User: How can a small helical binder cover a protein surface made largely of leucine, isoleucine, alanine and proline, side chains that offer no hydrogen bonds? The target is an HTH arsR-type domain-containing protein from Actinomycetes.

Target sequence: MRALQHPDVEDLSLPAVLSALADPVRLRIVAELARSGGIVCGQFDVPVSMSTLSHHLKVLREAGVLRVTPQGSYRTHELRIADMERRFPGVLDSITRAIAVA

Starting minibinder: SEIARKARAVRALKKDLKKVQKRYEKAEAEGTEESKEELAEAYKELVRIIERIAELYAQILNQ

A model of the two together, with the target as the first chain:
């Protein structure tokens, strides 16, 4: 099992979070996670290969936007909503609202 | 085209985002009472810019 590193909530960086979110595929991933409570890798509806998807998920995880929990041979992905709102109030909400309205 | 226009707008907003991020970082590092007002202003602008980028990307993907 690969090591799954998540930054502590106190170590989150706003520039790192914004950089992770300024991408069309990663924004779609965030939107899907906002609509559901947890998603396994194969359940994302994004127009990229699984290896490219894994890269995007890693970027979001390392920035602290999502948490990955191993469940057997699968990984469940969830937004770190409480942590993100605690550190960066309004950021996730503005993005998910903007995507839903579009 | 409309897609091309939106893509150009996103590129411009990403440049703006980087400029405001530098303002935010400078104010954060200063850590003075005077810099708190600039920190709050920079934060509001960062949220506005990332929201606008998200809107434009969503519009491009929906066309």
């Amino acid at each position: 099992m690969r090591a799954l590193q998540h930054p502590d909530v106190e170590d989150l960086s706003l520039p790192a979070v914004l950089s992770a979110l300024a991408d069309p595929v990663r924004l779609r991933i965030v939107a899907e996670l906002a609509r559901s409570g947890g998603i396994v890798c194969g359940q994302f509806d994004v127009p990229v290969s699984m290896s490219t998807l894994s890269h995007h998920l890693k970027v979001l995880r390392e920035a602290g936007v999502l948490r990955v929990t191993p469940q057997g041979s699968y990984r469940t992905h969830e937004l770190r909503i409480a942590d993100m709102e605690r550190r960066f109030p309004g950021v996730l909400d503005s993005i998910t609202r903007a995507i839903a309205v579009a | 085209s409309e897609i091309a226009r939106k893509a150009r707008a996103v590129r411009a907003l990403k440049k703006d985002l980087k400029k405001v991020q530098k303002r935010y970082e400078k104010a954060e590092a200063e850590g003075t009472e005077e810099s708190k007002e600039e920190l709050a202003e920079a934060y509001k602008e960062l949220v506005r810019i990332i929201e606008r980028i998200a809107e434009l990307y969503a519009q491009i993907l929906n066309q």

Advisor: Such a surface calls for nonpolar groups of matching shape, while polar groups must find exposed backbone, nearby polar side chains or water. This binder lays two helices against it. All structures and binding effects here are computed predictions, with no experimental measurement behind them. Each round edits the parent sequence, meaning the best design so far, and only an improvement is carried forward.

User: What does Y57I do on the binder's second helix?

Advisor: Computed binding goes down. Tyrosine rests against target D23, P24 and L27, whereas isoleucine reaches only P24 and L27, and binder A54 also loses target L27. Isoleucine branches close to the backbone, which may suit this helical position poorly.

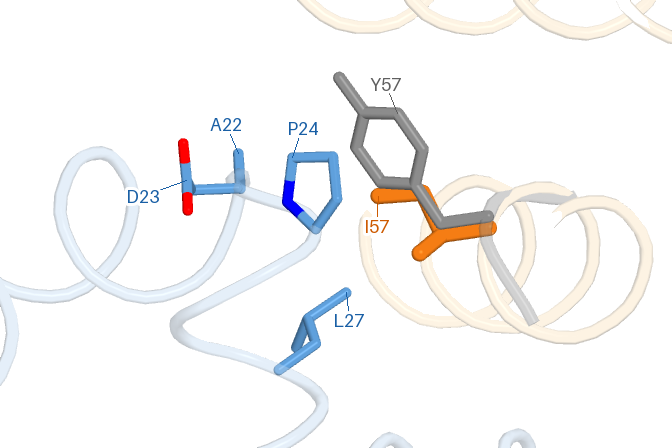
Y57I beside target A22, D23, P24 and L27, with the old side chain gray, the new one orange and target residues blue. These views use one predicted model apiece and draw its polar contacts as dashes; the discussion ignores those that don't recur across predictions.

User: And K14T, on the first helix?

Advisor: Computed binding goes down sharply. Lysine lies against target A22 and hydrogen-bonds to its backbone, while threonine makes no lasting contact. The binder shifts: its N62 settles against target A102, but its I50 loses target L21 and A22, and its A54 loses target L27. Lysine's reach probably helps hold the helices in position.

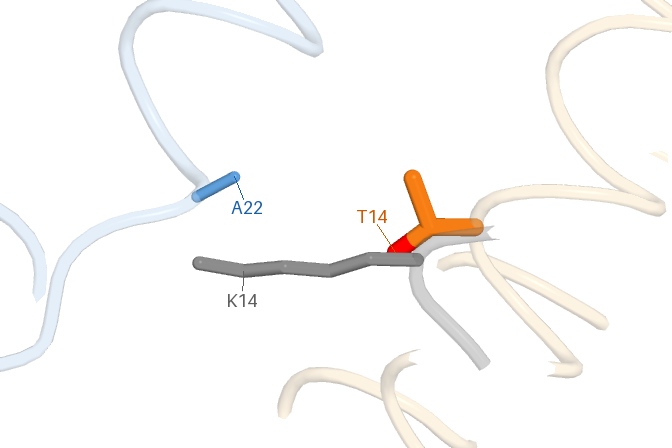
K14T beside target A22.

User: What about A54V on the second helix?

Advisor: This edit sends computed binding down. Alanine sits against target L27 and I95, and valine adds A98 and I99. Binder E51 gains a hydrogen bond to target S94 and binder A58 meets target A102, but binder I50 loses target L21. The extra bulk may disturb neighboring packing, so more contacts need not mean a better fit.

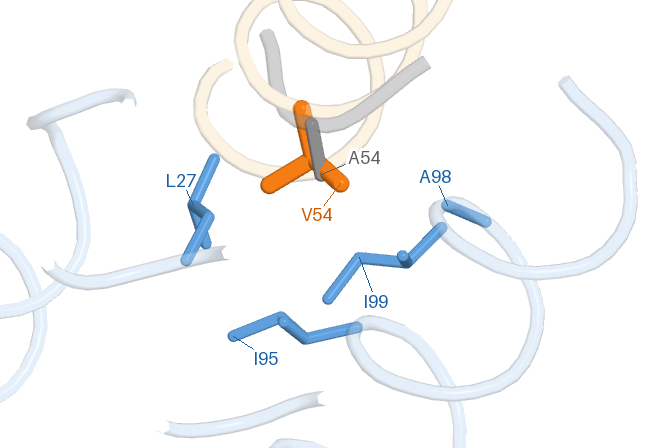
A54V among target L27, I95, A98 and I99.

User: How does Q59R fare?

Advisor: Computed binding stays about level. Near the end of the second helix, glutamine grazes target A102 and arginine lies more fully against it, with no evident benefit.

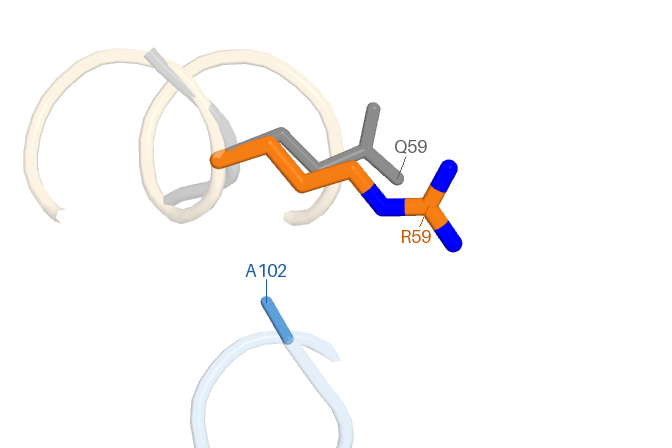
Q59R beside target A102.

User: What happens with L46G?

Advisor: Computed binding goes down. This second-helix leucine covers target L14 and L18, while glycine scarcely reaches L18. Binder Q21 gains hydrogen bonds to target S19 and the P15 backbone, and binder Y24 meets target P15. These apparently cannot offset the lost nonpolar packing and glycine's tendency to loosen a helix.

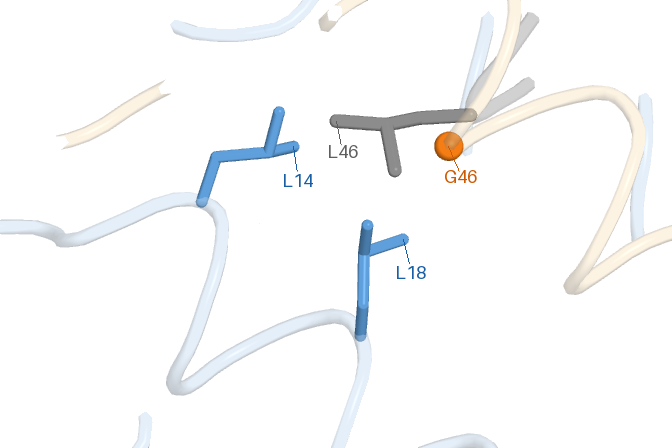
L46G beside target L14 and L18.

User: What does Y24M do on the first helix?

Advisor: It takes computed binding far down. Tyrosine leans on target L14, and with methionine the binder cannot be placed reliably on the target. A flexible chain may be a poor substitute for a broad, rigid ring, even when it is nonpolar.

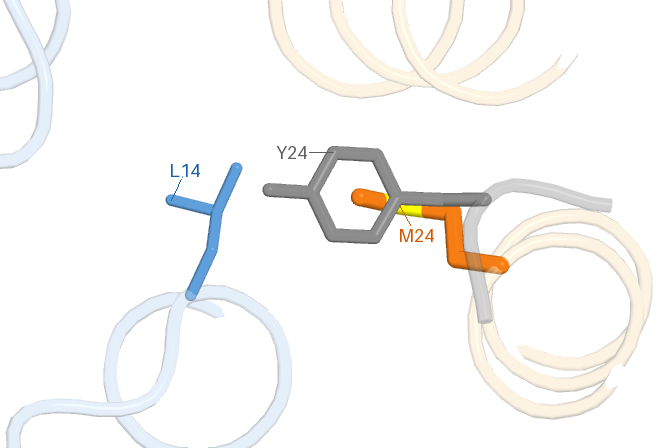
Y24M beside target L14.

User: And Y43M on the second helix?

Advisor: Computed binding goes down steeply here too. The tyrosine contacts target L14 and F88 and hydrogen-bonds to the backbone of F88 and P89. Methionine has neither ring nor hydroxyl, and it yields no dependable model of the complex, so the two losses cannot be weighed separately.

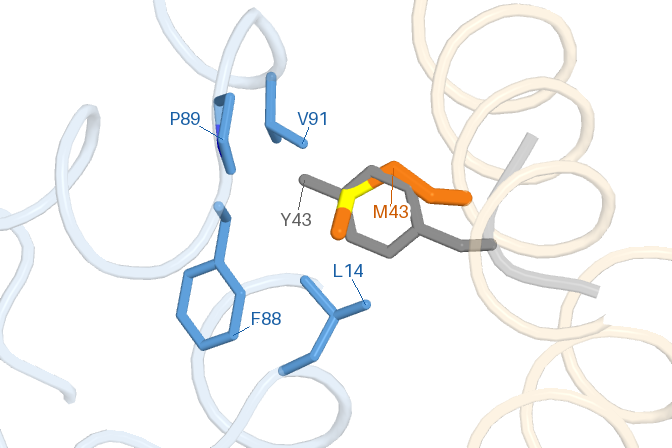
Y43M with target L14, F88, P89 and V91.

User: How about A42L?

Advisor: Computed binding is essentially unchanged. Neither residue at this second-helix position keeps contact with the target, so the added nonpolar surface has nothing there to cover.

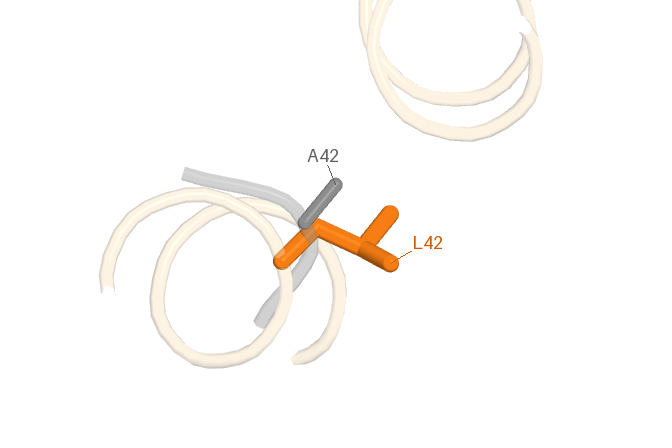
A42L, with no target residue near enough to be drawn.

User: What comes of Y24K?

Advisor: Computed binding goes down by a wide margin. With lysine replacing the ring against target L14, the binder's placement is again uncertain. Both a neutral and a charged flexible chain fare badly, which points to loss of the tyrosine more than to charge alone.

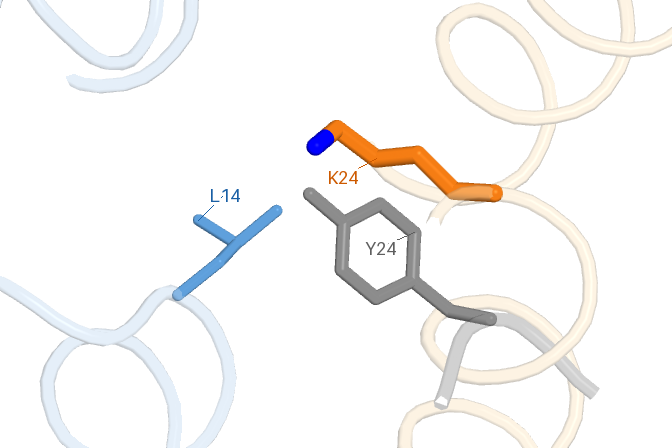
Y24K beside target L14.

User: And E25R, next door?

Advisor: Computed binding holds about steady. Glutamate and arginine both rest on target P15, suggesting that the sign of the charge matters little here.

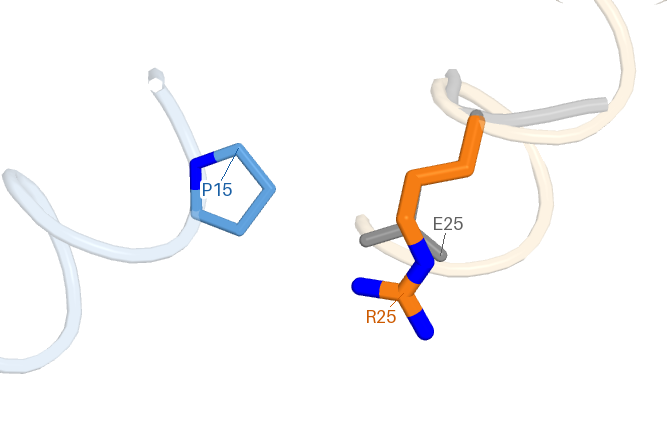
E25R beside target P15.

User: What does L61W do near the end of the second helix?

Advisor: Computed binding goes up, and W61 enters the parent sequence. Leucine only brushes target P24, whereas tryptophan spans P24, L27, R28 and I99. Binder A58 also gains target I99, though binder E55 loses target A98. The large indole ring probably covers surface that leucine cannot reach.

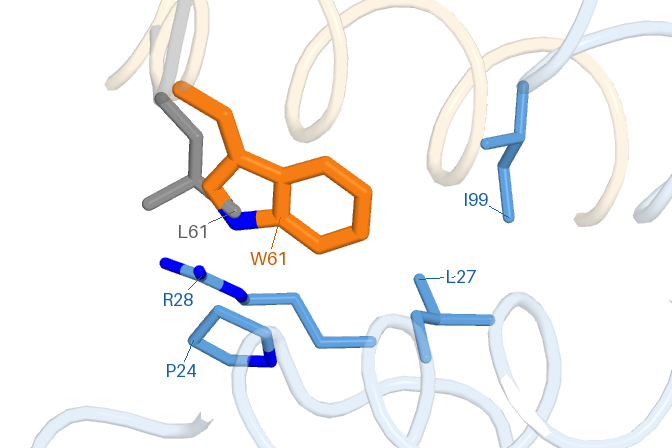
L61W among target P24, L27, R28 and I99.

User: What about V47L, midway along that helix?

Advisor: There is little change in computed binding. Valine skims target P89, G90, V91 and S94. Leucine settles onto G90 and V91, and binder E51 gains a salt bridge to target R97, but these bring no clear advantage, so V47 stays.

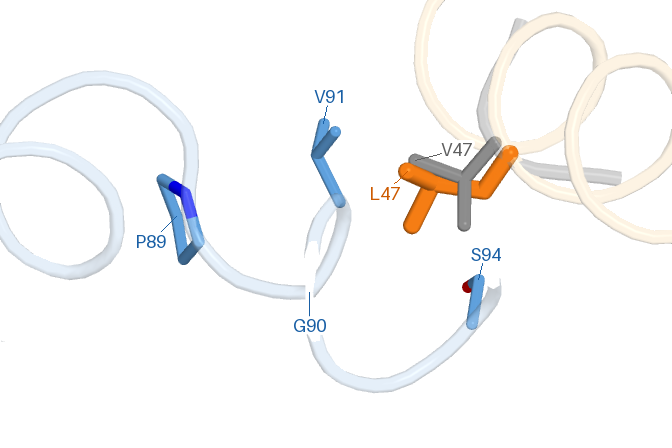
V47L with target P89, G90, V91 and S94.

User: How does Q59V turn out?

Advisor: With valine, computed binding goes down. Both residues only graze target A102, and binder E55 regains target A98, so the contacts do not explain the result. One possibility is that valine supports a helix less well than glutamine or arginine.

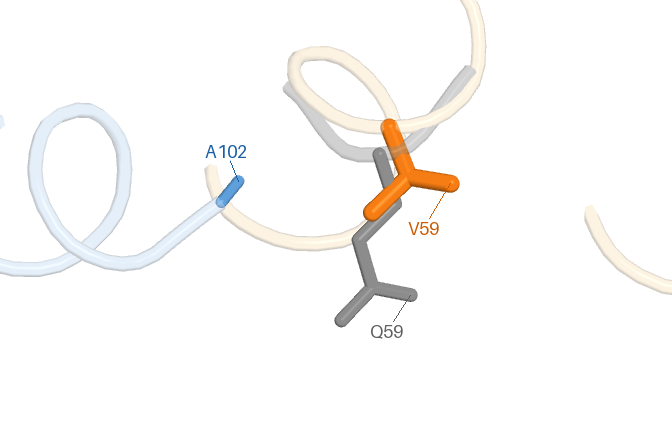
Q59V beside target A102.

User: What happens with Y57E?

Advisor: This round sends computed binding up, and E57 joins W61 in the parent sequence. Glutamate keeps target P24 and L27 and gives up D23, while binder A54 gains target I99. Isoleucine keeps the same partners with the opposite outcome, so those contacts cannot explain the difference. Glutamate may suit the helix better, but the isoleucine design lacks W61, which clouds the comparison.

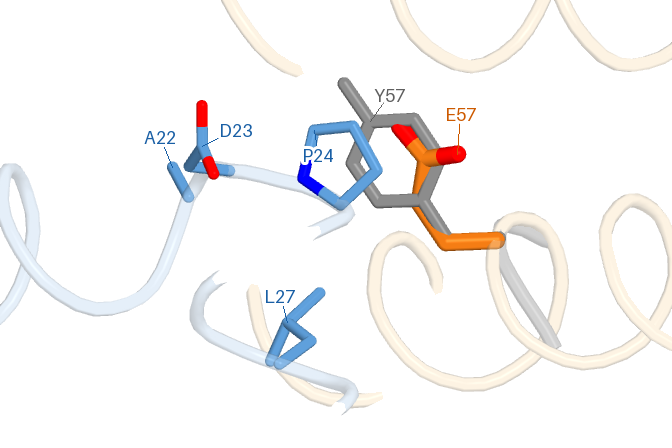
Y57E beside target A22, D23, P24 and L27.

User: And Q21L on the first helix?

Advisor: Computed binding goes up, so the parent sequence takes this edit as well. Going into this round, glutamine rests only on target P15, while leucine covers both P15 and L18. A hydrocarbon side chain plausibly matches these nonpolar residues better than an amide, which is costly to remove from water.

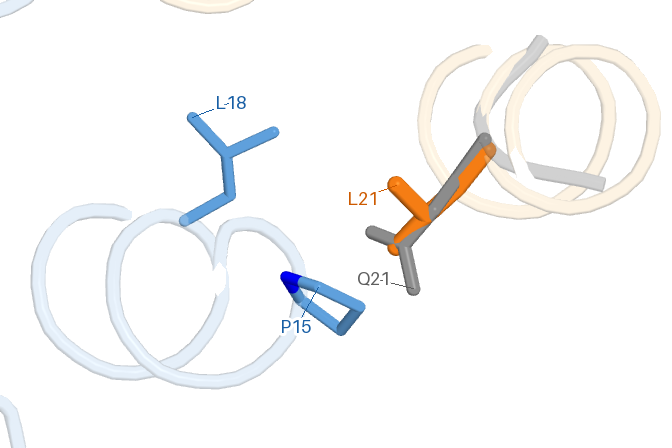
Q21L beside target P15 and L18.

User: What does K44A do?

Advisor: It leaves computed binding about where it is. Neither lysine nor alanine at this second-helix position has a lasting partner on the target.

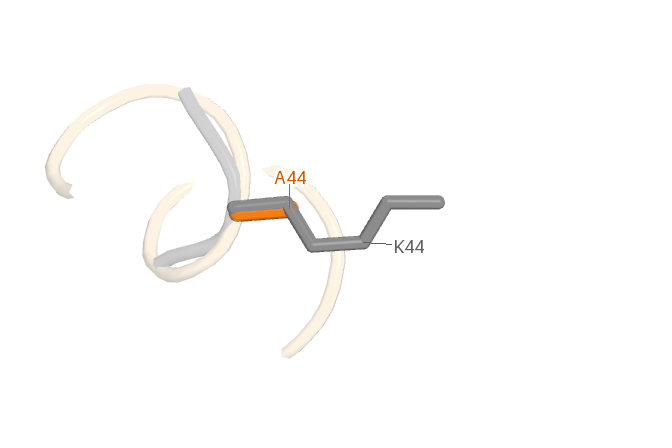
K44A, with no target residue near enough to be drawn.

User: How does V47L behave in the current parent sequence?

Advisor: Once more, computed binding hardly moves. Leucine turns valine's glancing contacts into packing on target G90 and V91. Binder L21 gains target L14, binder Y43 gains target P89, and binder E51 pairs with target R97. However, binder A54 loses target I99, and binder N62 loses its hydrogen bond to the target A102 backbone. Gains and losses may cancel, and V47 stays.

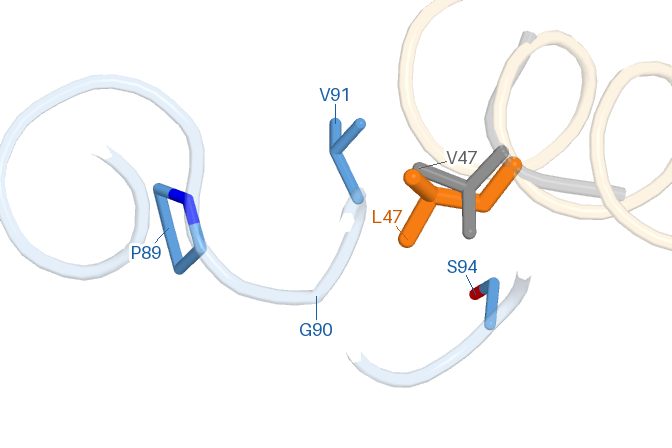
V47L with target P89, G90, V91 and S94.

User: What about E25S?

Advisor: Computed binding remains much the same. Glutamate by now only brushes target P15, as does serine, which fits a tolerant position at the rim of the interface.

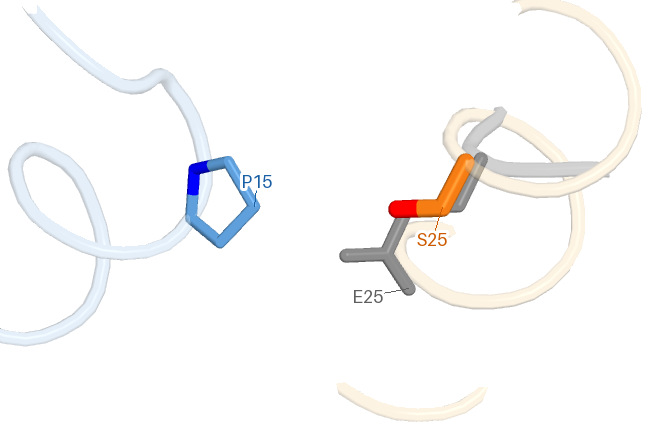
E25S beside target P15.

User: And Y43N?

Advisor: Computed binding goes down heavily. Asparagine still touches target L14 but loses the packing on F88 and the hydrogen bonds to the F88 and P89 backbone. Binder K14, L17 and A54 also lose packing on target A22, L18 and I95, respectively, despite new contacts from binder Y24 to target P15 and binder E51 to target S94. Together with methionine, this suggests that the site favors a ring that both packs and carries a hydroxyl out to the loop.

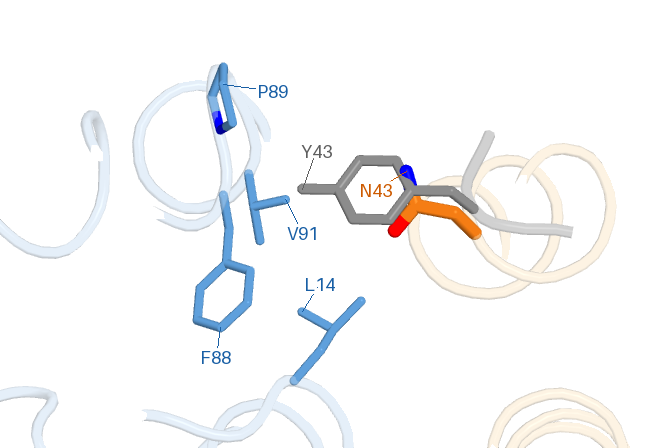
Y43N with target L14, F88, P89 and V91.

User: Which design is best overall?

Advisor: It is the one carrying Q21L+Y57E+L61W. Its computed binding is far above that of the start, and its interface is confidently predicted.

Final sequence: SEIARKARAVRALKKDLKKVLKRYEKAEAEGTEESKEELAEAYKELVRIIERIAELEAQIWNQ

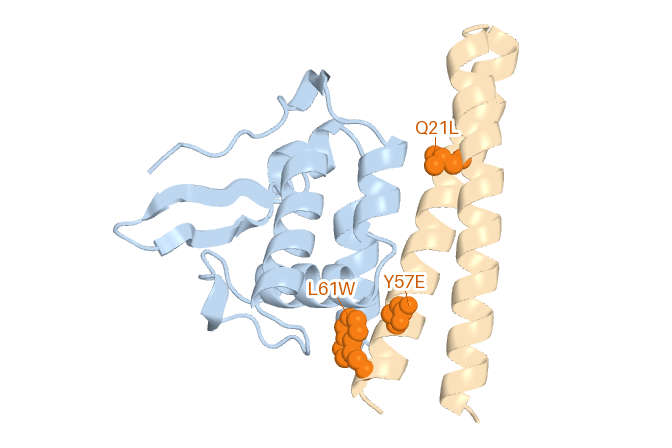
The whole final complex, with the target pale blue, the binder pale orange and side chains that differ from the start as orange spheres.

User: What does this target want from a binder?

Advisor: The predictions favor nonpolar coverage supported by hydrogen bonds to the target's backbone. On the binder's first helix, they favor K14 reaching target A22, leucine at 21 over target P15 and L18, and the Y24 ring on target L14. On the second, they favor Y43 at the target's F88 and P89 loop, L46 on target L18, a small alanine at 54, and a broad tryptophan at 61 against target L27, R28 and I99. With W61 present, glutamate is preferred to tyrosine at 57. Binder L17, I50, E51, A58 and N62 also line the modelled interface, though no edit tests them.

The predictions argue against replacing binder Y24 or Y43, shortening K14, or stripping L46 to glycine. They also disfavor the side chains branched near the backbone that are tried at binder 54, 57 and 59. The edits at binder 25, 42, 44 and 47 make little difference to computed binding, even when they add contacts.